Biochemist: The target is phasin from Aurantimonadaceae: MSETRGDPFAMPNAQSMLGMDPSQMNETFRSMTQKSMEQSKEAYGRMKAAADEATKALESTMENAHQGSLQLSKRAIDAMRTNAELGFQHLDSMMTAKTFAEMIEMQTAYVRKQVEMATDQVKEMQTLTQAVAQDMMKPGRDAFQKASKGN

The starting nanobody, numbered sequentially along its chain, is: QVQLVESGGGSVQAGGSLRLSCAASGSRYRLDIMGWFRQAPGKEREGVAALLTYSGSTYYANSVKGRFTVSLDNAKNTVYLQMNSLKPEDTALYYCAASLHLNYKVLKPEGYNYWGQGTQVTVSA

Backbone model:
Amino acid sequence: MSETRGDPFAMPNAQSMLGMDPSQMNETFRSMTQKSMEQSKEAYGRMKAAADEATKALESTMENAHQGSLQLSKRAIDAMRTNAELGFQHLDSMMTAKTFAEMIEMQTAYVRKQVEMATDQVKEMQTLTQAVAQDMMKPGRDAFQKASKGN
Amino acid sequence: QVQLVESGGGSVQAGGSLRLSCAASGSRYRLDIMGWFRQAPGKEREGVAALLTYSGSTYYANSVKGRFTVSLDNAKNTVYLQMNSLKPEDTALYYCAASLHLNYKVLKPEGYNYWGQGTQVTVSA
Repeated sequence: MSETRGDPFAMPNAQSMLGMDPSQMNETFRSMTQKSMEQSKEAYGRMKAAADEATKALESTMENAHQGSLQLSKRAIDAMRTNAELGFQHLDSMMTAKTFAEMIEMQTAYVRKQVEMATDQVKEMQTLTQAVAQDMMKPGRDAFQKASKGN
Repeated sequence: QVQLVESGGGSVQAGGSLRLSCAASGSRYRLDIMGWFRQAPGKEREGVAALLTYSGSTYYANSVKGRFTVSLDNAKNTVYLQMNSLKPEDTALYYCAASLHLNYKVLKPEGYNYWGQGTQVTVSA
């Protein structure tokens, strides 16, 4: 190859630029093919892991939505039970009033209690609703963050 | 959940004094009535004293009127029963009770939602 170095056009061609005999070309091609297969295998592995995490996130989201719906329904039923019990107790107590002044005091106390309970029940439902909403979003957010970071 | 914890019970000679305390905790809502009951062996539980927490009105059984005083410390959520001129007949297990709603069964057990475990008061001759 170096014999014609002083003649710049004698041997420079595509074959010289590659500089490979058939054996070297075979080894290079095999090495490039193996690296490509390894990279594809790793990419497939990352895609499978991301899919598995997405599946887990979906399952967790559906579980959290079901549990959240049950919690909200239970709290609503408990609130209705508490209010009904207070109402029955008030009606029963009204039967014990002997004066108009006693009836006014009992009604005032009942209204005061109703406002206190309603305020507390509204705050509790708002807090629970926010917590359930966050629980429903968390698995998807975590799966997205894992997929983004895992590259 | 409302918890009522009594304290201050014990033994004393006739003519002596004791002061019972009842601390209320765990209530989401203000208790409208706080009261004291007692039960001697072989007898029914009877109302002793009661206090309406909003007005400060007090009620007493005739047997203790003039000798016992019920009071409330709102800051500590604690009701007290000051028992003076104690008699052997006052020997009983004393219970604290509370109601979430106003009613005029203040000396009857039916007027109360929550009960303490009781504290023993013994008055010796």

Structural biologist: None of these binders has been made or assayed; all structures and binding effects are predictions.

Biochemist: True or false: with Y29V, L100E and Y104N, the nanobody is predicted to bind less well than the starting design.

Structural biologist: True, far less well. Originally, binder Y29 lies against target E116, M117 and D120, the L100 backbone hydrogen-bonds to target K113, and Y104 rests on target E102 and M106 while hydrogen-bonding to E105. The mutant has no reliable pose. Losing two aromatic rings may remove too much contact surface, though the new charge could also matter.

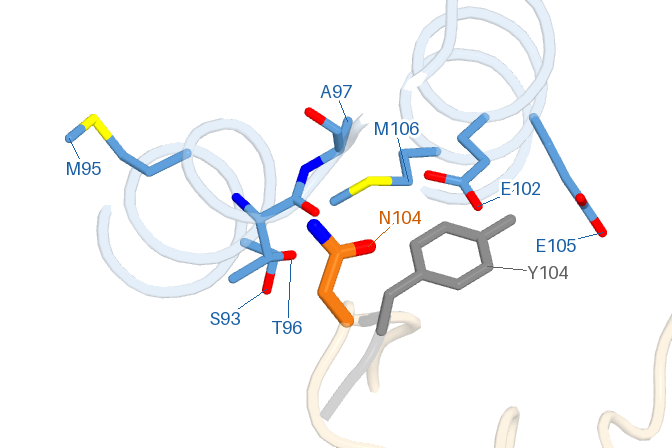
Y104N overlaid on the earlier pose near target E102, E105 and M106, with the old side chain gray, the new one orange and target residues blue. Throughout, dashed lines are the polar contacts of just the one model drawn; the discussion ignores those that don't recur across predictions.

Biochemist: Can the D32R, L100I mutant out-bind the starting design?

Structural biologist: No, it is predicted to fall far short. Binder D32 forms a salt bridge with target K113, the lysine that the L100 backbone also holds. Arginine would put like charges together, a plausible cause, but the mutant cannot be placed with confidence.

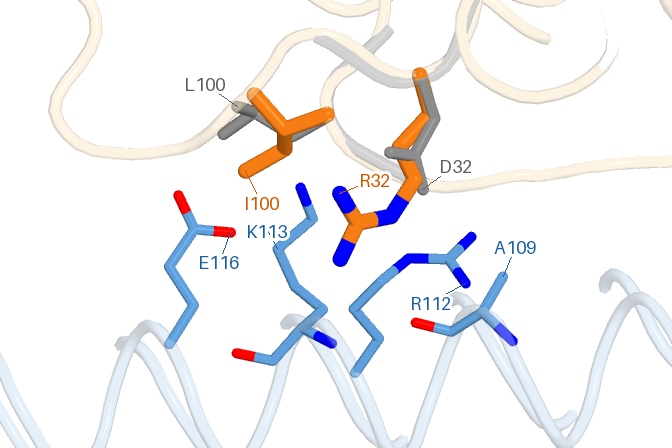
D32R and L100I overlaid on the earlier pose, near target R112, K113 and E116.

Biochemist: Is complex formation favoured or disfavoured by H101Y with L102V?

Structural biologist: Strongly disfavoured, as modelled. In CDR3, H101 hydrogen-bonds to target Q89 and S93, and L102 sits against target E105, M106 and A109. No dependable arrangement emerges afterwards. Tyrosine may be too bulky, or valine too short.

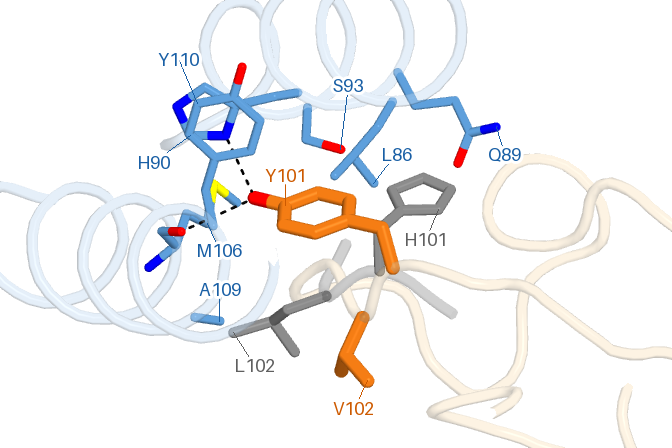
H101Y and L102V beside target Q89, S93, M106 and A109.

Biochemist: Would D32L, L102V and N103T be expected to raise or lower binding?

Structural biologist: Lower it sharply, most likely. Leucine cannot replace the salt bridge to target K113, and valine again shortens the binder's hydrophobic contact at 102. Binder N103 only grazes target S93 and M106, so I suspect the other two edits, although the new contacts are uncertain.

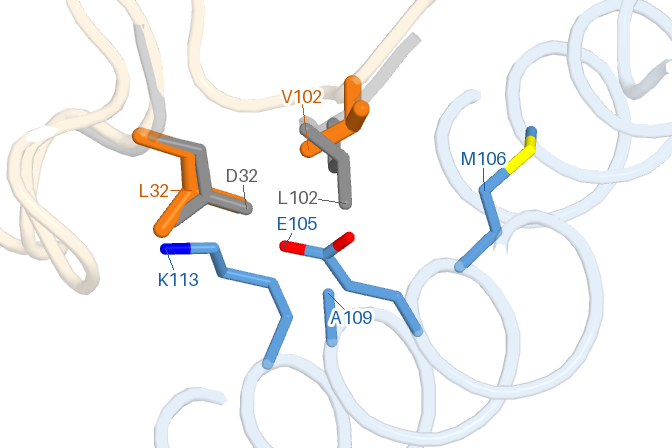
L102V and D32L overlaid on the earlier pose, near target M106, A109 and K113.

Biochemist: Is binding gained or reduced with H101L and K105N?

Structural biologist: Gained, by prediction, so this mutant becomes the current lead. Binder 101 gives up its hydrogen bonds to target Q89 and S93 and instead nestles among L86, Q89, H90 and K113. Neighbouring L100 now reaches target L86 too, while binder 105 touches target T96 as before. Better nonpolar packing seems the likely reason, but removing the lysine's charge could contribute.

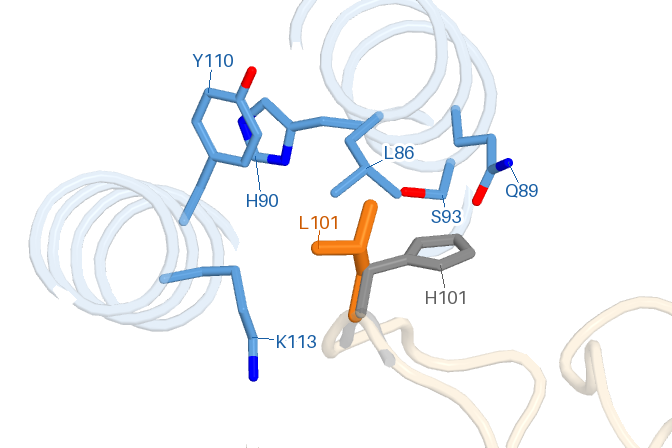
H101L among target L86, Q89, H90, S93 and K113.

Biochemist: True or false: with Y29T and L101H, predicted binding falls below that of the current lead.

Structural biologist: True, far below. Threonine removes the CDR1 ring lying on target E116, M117 and D120, and histidine restores a polar group where leucine meets target L86 and H90. The pose becomes uncertain. Since the starting design docks with H101, the reversal is probably not the whole story.

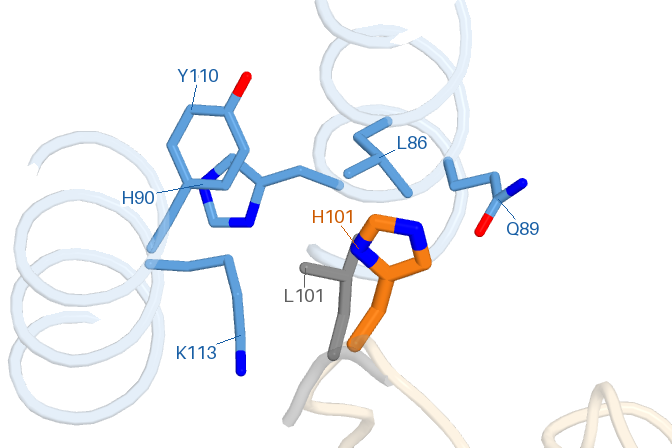
L101H overlaid on the earlier pose, near target L86, Q89 and H90.

Biochemist: Can the S55G, L102K, Y104K mutant out-bind the current lead?

Structural biologist: No, its computed binding is much weaker. Binder 102 loses its hold on target E105, M106 and A109. Binder K104 keeps target E102 and M106 and forms a salt bridge with E105, but lacks the tyrosine's contacts with T96 and A97. Binder 55 makes no lasting contact either way. The pose shifts, drawing binder Y29 towards target T82 and Q121 and breaking the bridge from R28 to target D120. Despite its glutamates, this patch appears to prefer hydrophobic bulk to positive charge.

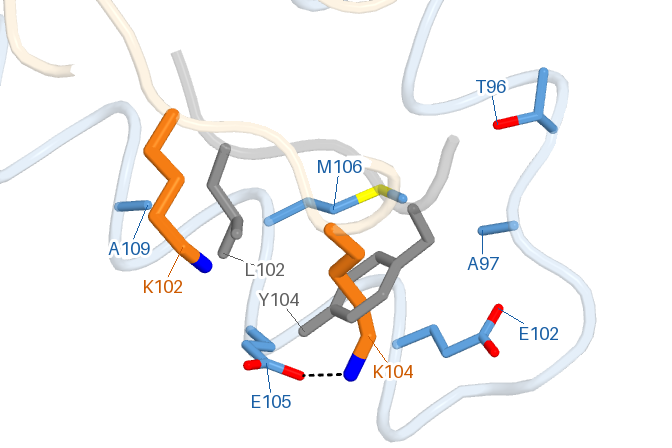
Y104K and L102K beside target E102, E105, M106 and A109.

Biochemist: Do R28F, Y54N and L102A favour or disfavour the complex?

Structural biologist: They are predicted to disfavour it heavily. Binder F28 still touches target D120 and E124, but without the arginine's salt bridges. Binder N54 lets go of target R112, and A102 merely brushes target A109. The nanobody shifts again, costing Y29 its hydrogen bond to target D120. Charge pairing and packing both suffer, so no single edit can be blamed.

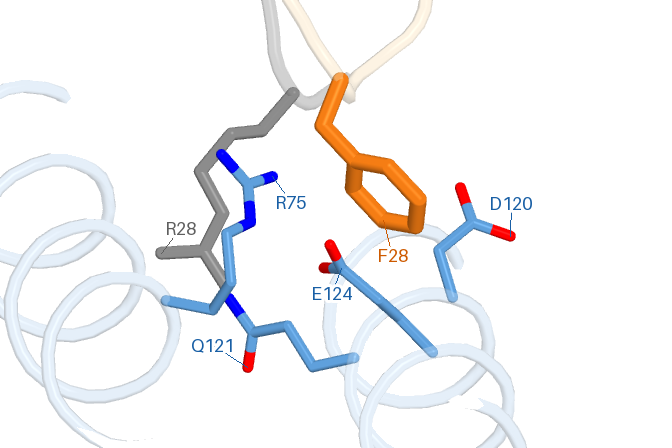
R28F near target D120 and E124, with the old binder overlaid on the new pose.

Biochemist: Relative to the current lead, should Y29I and L100F raise or lower binding?

Structural biologist: The prediction is a steep drop. Binder I29 still lies on target E116, M117 and D120 but cannot hydrogen-bond to D120. Binder F100 keeps the backbone bond to target K113, yet no longer packs against it or L86. The binder also loses the R30 backbone bond to target E116, while Y54 gains a hydrogen bond there. These modest changes only partly explain so large a loss.

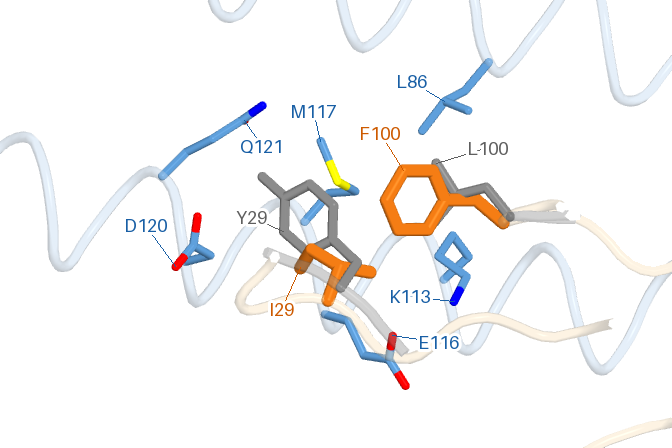
Y29I and L100F beside target L86, K113, M117 and D120.

Biochemist: Is binding gained or reduced with R28Q and N113D?

Structural biologist: Greatly reduced, in the prediction. Binder R28 pairs with target D120 and E124, whereas binder N113 hardly meets target Q89. The mutant finds no convincing placement, perhaps because neutral glutamine cannot complement those two acids.

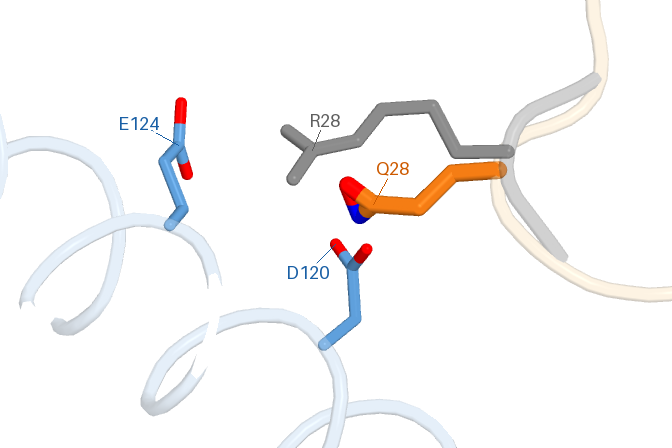
R28Q overlaid on the earlier pose, near target D120 and E124.

Biochemist: True or false: with Y29V, S55F and L100Q, the nanobody no longer matches the current lead.

Structural biologist: True; its expected binding is far weaker. The edits remove the ring against target M117, put a polar side chain where leucine meets target L86 and K113, and add bulk at binder 55, which has no stable contact. Lost packing is a reasonable guess, with no trustworthy pose to check it against.

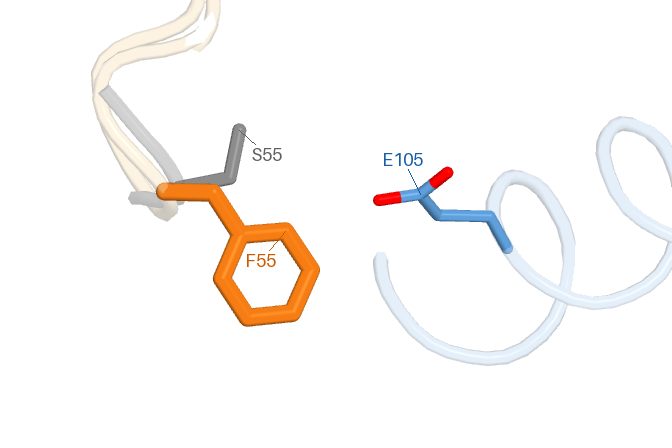
S55F overlaid on the earlier pose, near target E105.

Biochemist: Can Y29N with S55G out-bind the current lead?

Structural biologist: No, it is modelled as far weaker, with no settled pose. Because binder S55 has no consistent partner, suspicion falls on Y29: asparagine can hydrogen-bond, but probably cannot cover target E116, M117 and D120. Glycine might also loosen CDR2.

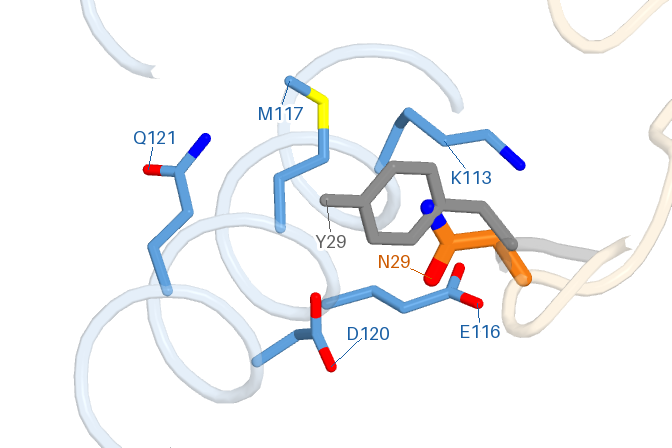
Y29N overlaid on the earlier pose, near target E116, M117 and D120.

Biochemist: Is complex formation favoured or disfavoured by S55D and L101M?

Structural biologist: Disfavoured, by a wide predicted margin. Flexible methionine may fit among target L86, Q89, H90 and K113 less snugly than branched leucine, and the new aspartate may be repelled by target E105. The mutant's contacts are too uncertain to decide.

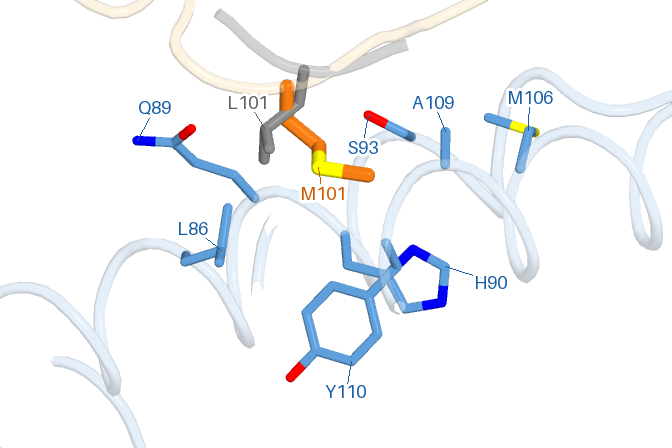
L101M among target L86, Q89, H90 and Y110.

Biochemist: Would R30G, Y54K and L100D be expected to raise or lower binding?

Structural biologist: Lower it, most likely, and by a lot. Binder R30 holds target K113 and E116 through its backbone, which glycine could make too mobile. Binder K54 would face positive target R112 in place of a ring, and D100 would bring a charge up to target L86. All of that is inference, since the docking is unresolved.

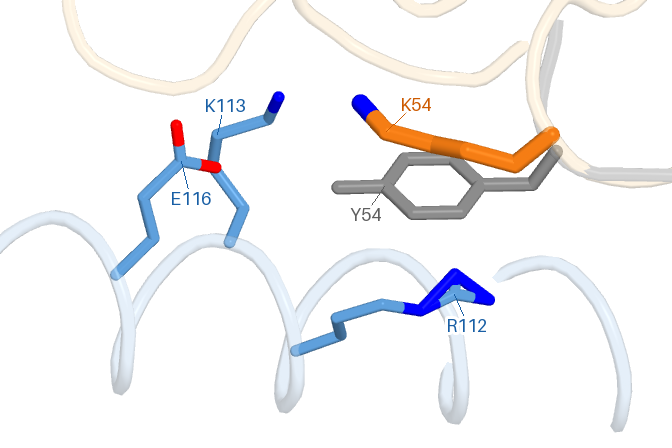
Y54K overlaid on the earlier pose, near target R112, K113 and E116.

Biochemist: Is binding gained or reduced with R30S, L52I and Y104W?

Structural biologist: Gained, as computed, and all three edits are kept. Binder S30 retains the backbone bonds to target K113 and E116 and adds side-chain hydrogen bonds to both. Binder W104 covers target T96, A97, E102 and M106 as tyrosine does, lies against E105 instead of hydrogen-bonding to it, and bonds to the E102 backbone. Binder I52 comes into slight contact with target E105. Elsewhere, Y54 gains a hydrogen bond to target E105, and Y29 switches its own from target D120 to Q121. The small hydroxyl and the broader ring may both help, but neither is tried alone.

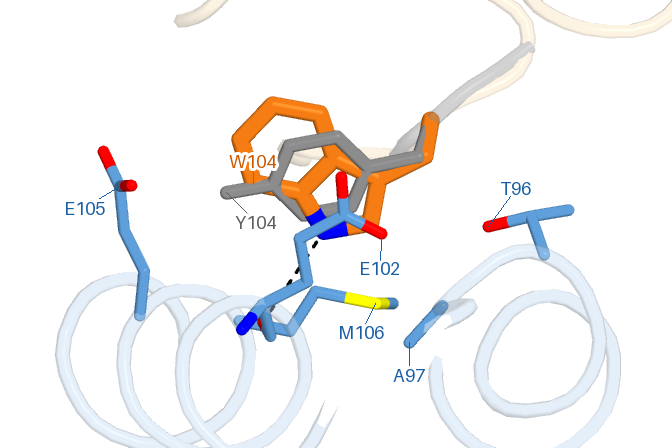
Y104W beside target T96, A97, E102, E105 and M106.

Biochemist: Which design comes out best overall?

Structural biologist: The one carrying R30S, L52I, H101L, Y104W and K105N. It is predicted to bind far better than the start, with moderate confidence in its interface: QVQLVESGGGSVQAGGSLRLSCAASGSRYSLDIMGWFRQAPGKEREGVAALITYSGSTYYANSVKGRFTVSLDNAKNTVYLQMNSLKPEDTALYYCAASLLLNWNVLKPEGYNYWGQGTQVTVSA

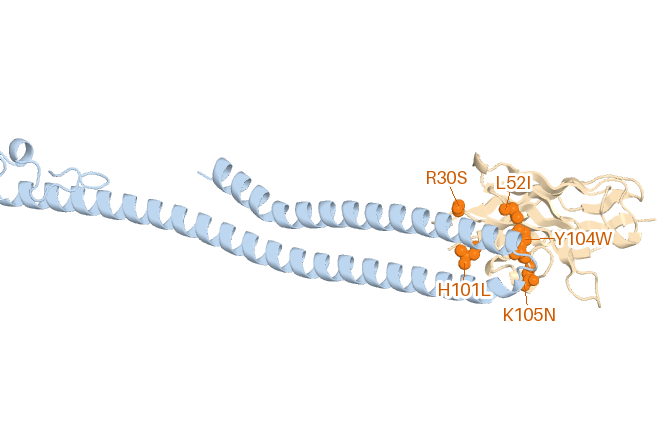
The whole final complex, with the target pale blue, the binder pale orange and side chains that differ from the start as orange spheres.

Biochemist: What does this target want from a binder?

Structural biologist: On this mostly helical surface, the predictions favour matched charges and hydrogen bonds from CDR1: arginine at 28 for target D120 and E124, aspartate at 32 for target K113, and a small hydroxyl at 30 for target K113 and E116. They also favour tyrosines at binder 29, across target E116, M117 and D120, and at 54, against target R112.

From CDR3 they favour well-fitted hydrophobic side chains: leucines at 100 and 101 near target K113 and L86, leucine at 102 on target M106 and A109, and a broad aromatic at 104 over target T96, A97, E102 and M106. They argue against shrinking binder 29 or 102, removing the charge at 28 or 32, and adding charge at 100, 102 or 104. Every mutant combines edits, so each preference for a single position remains an inference.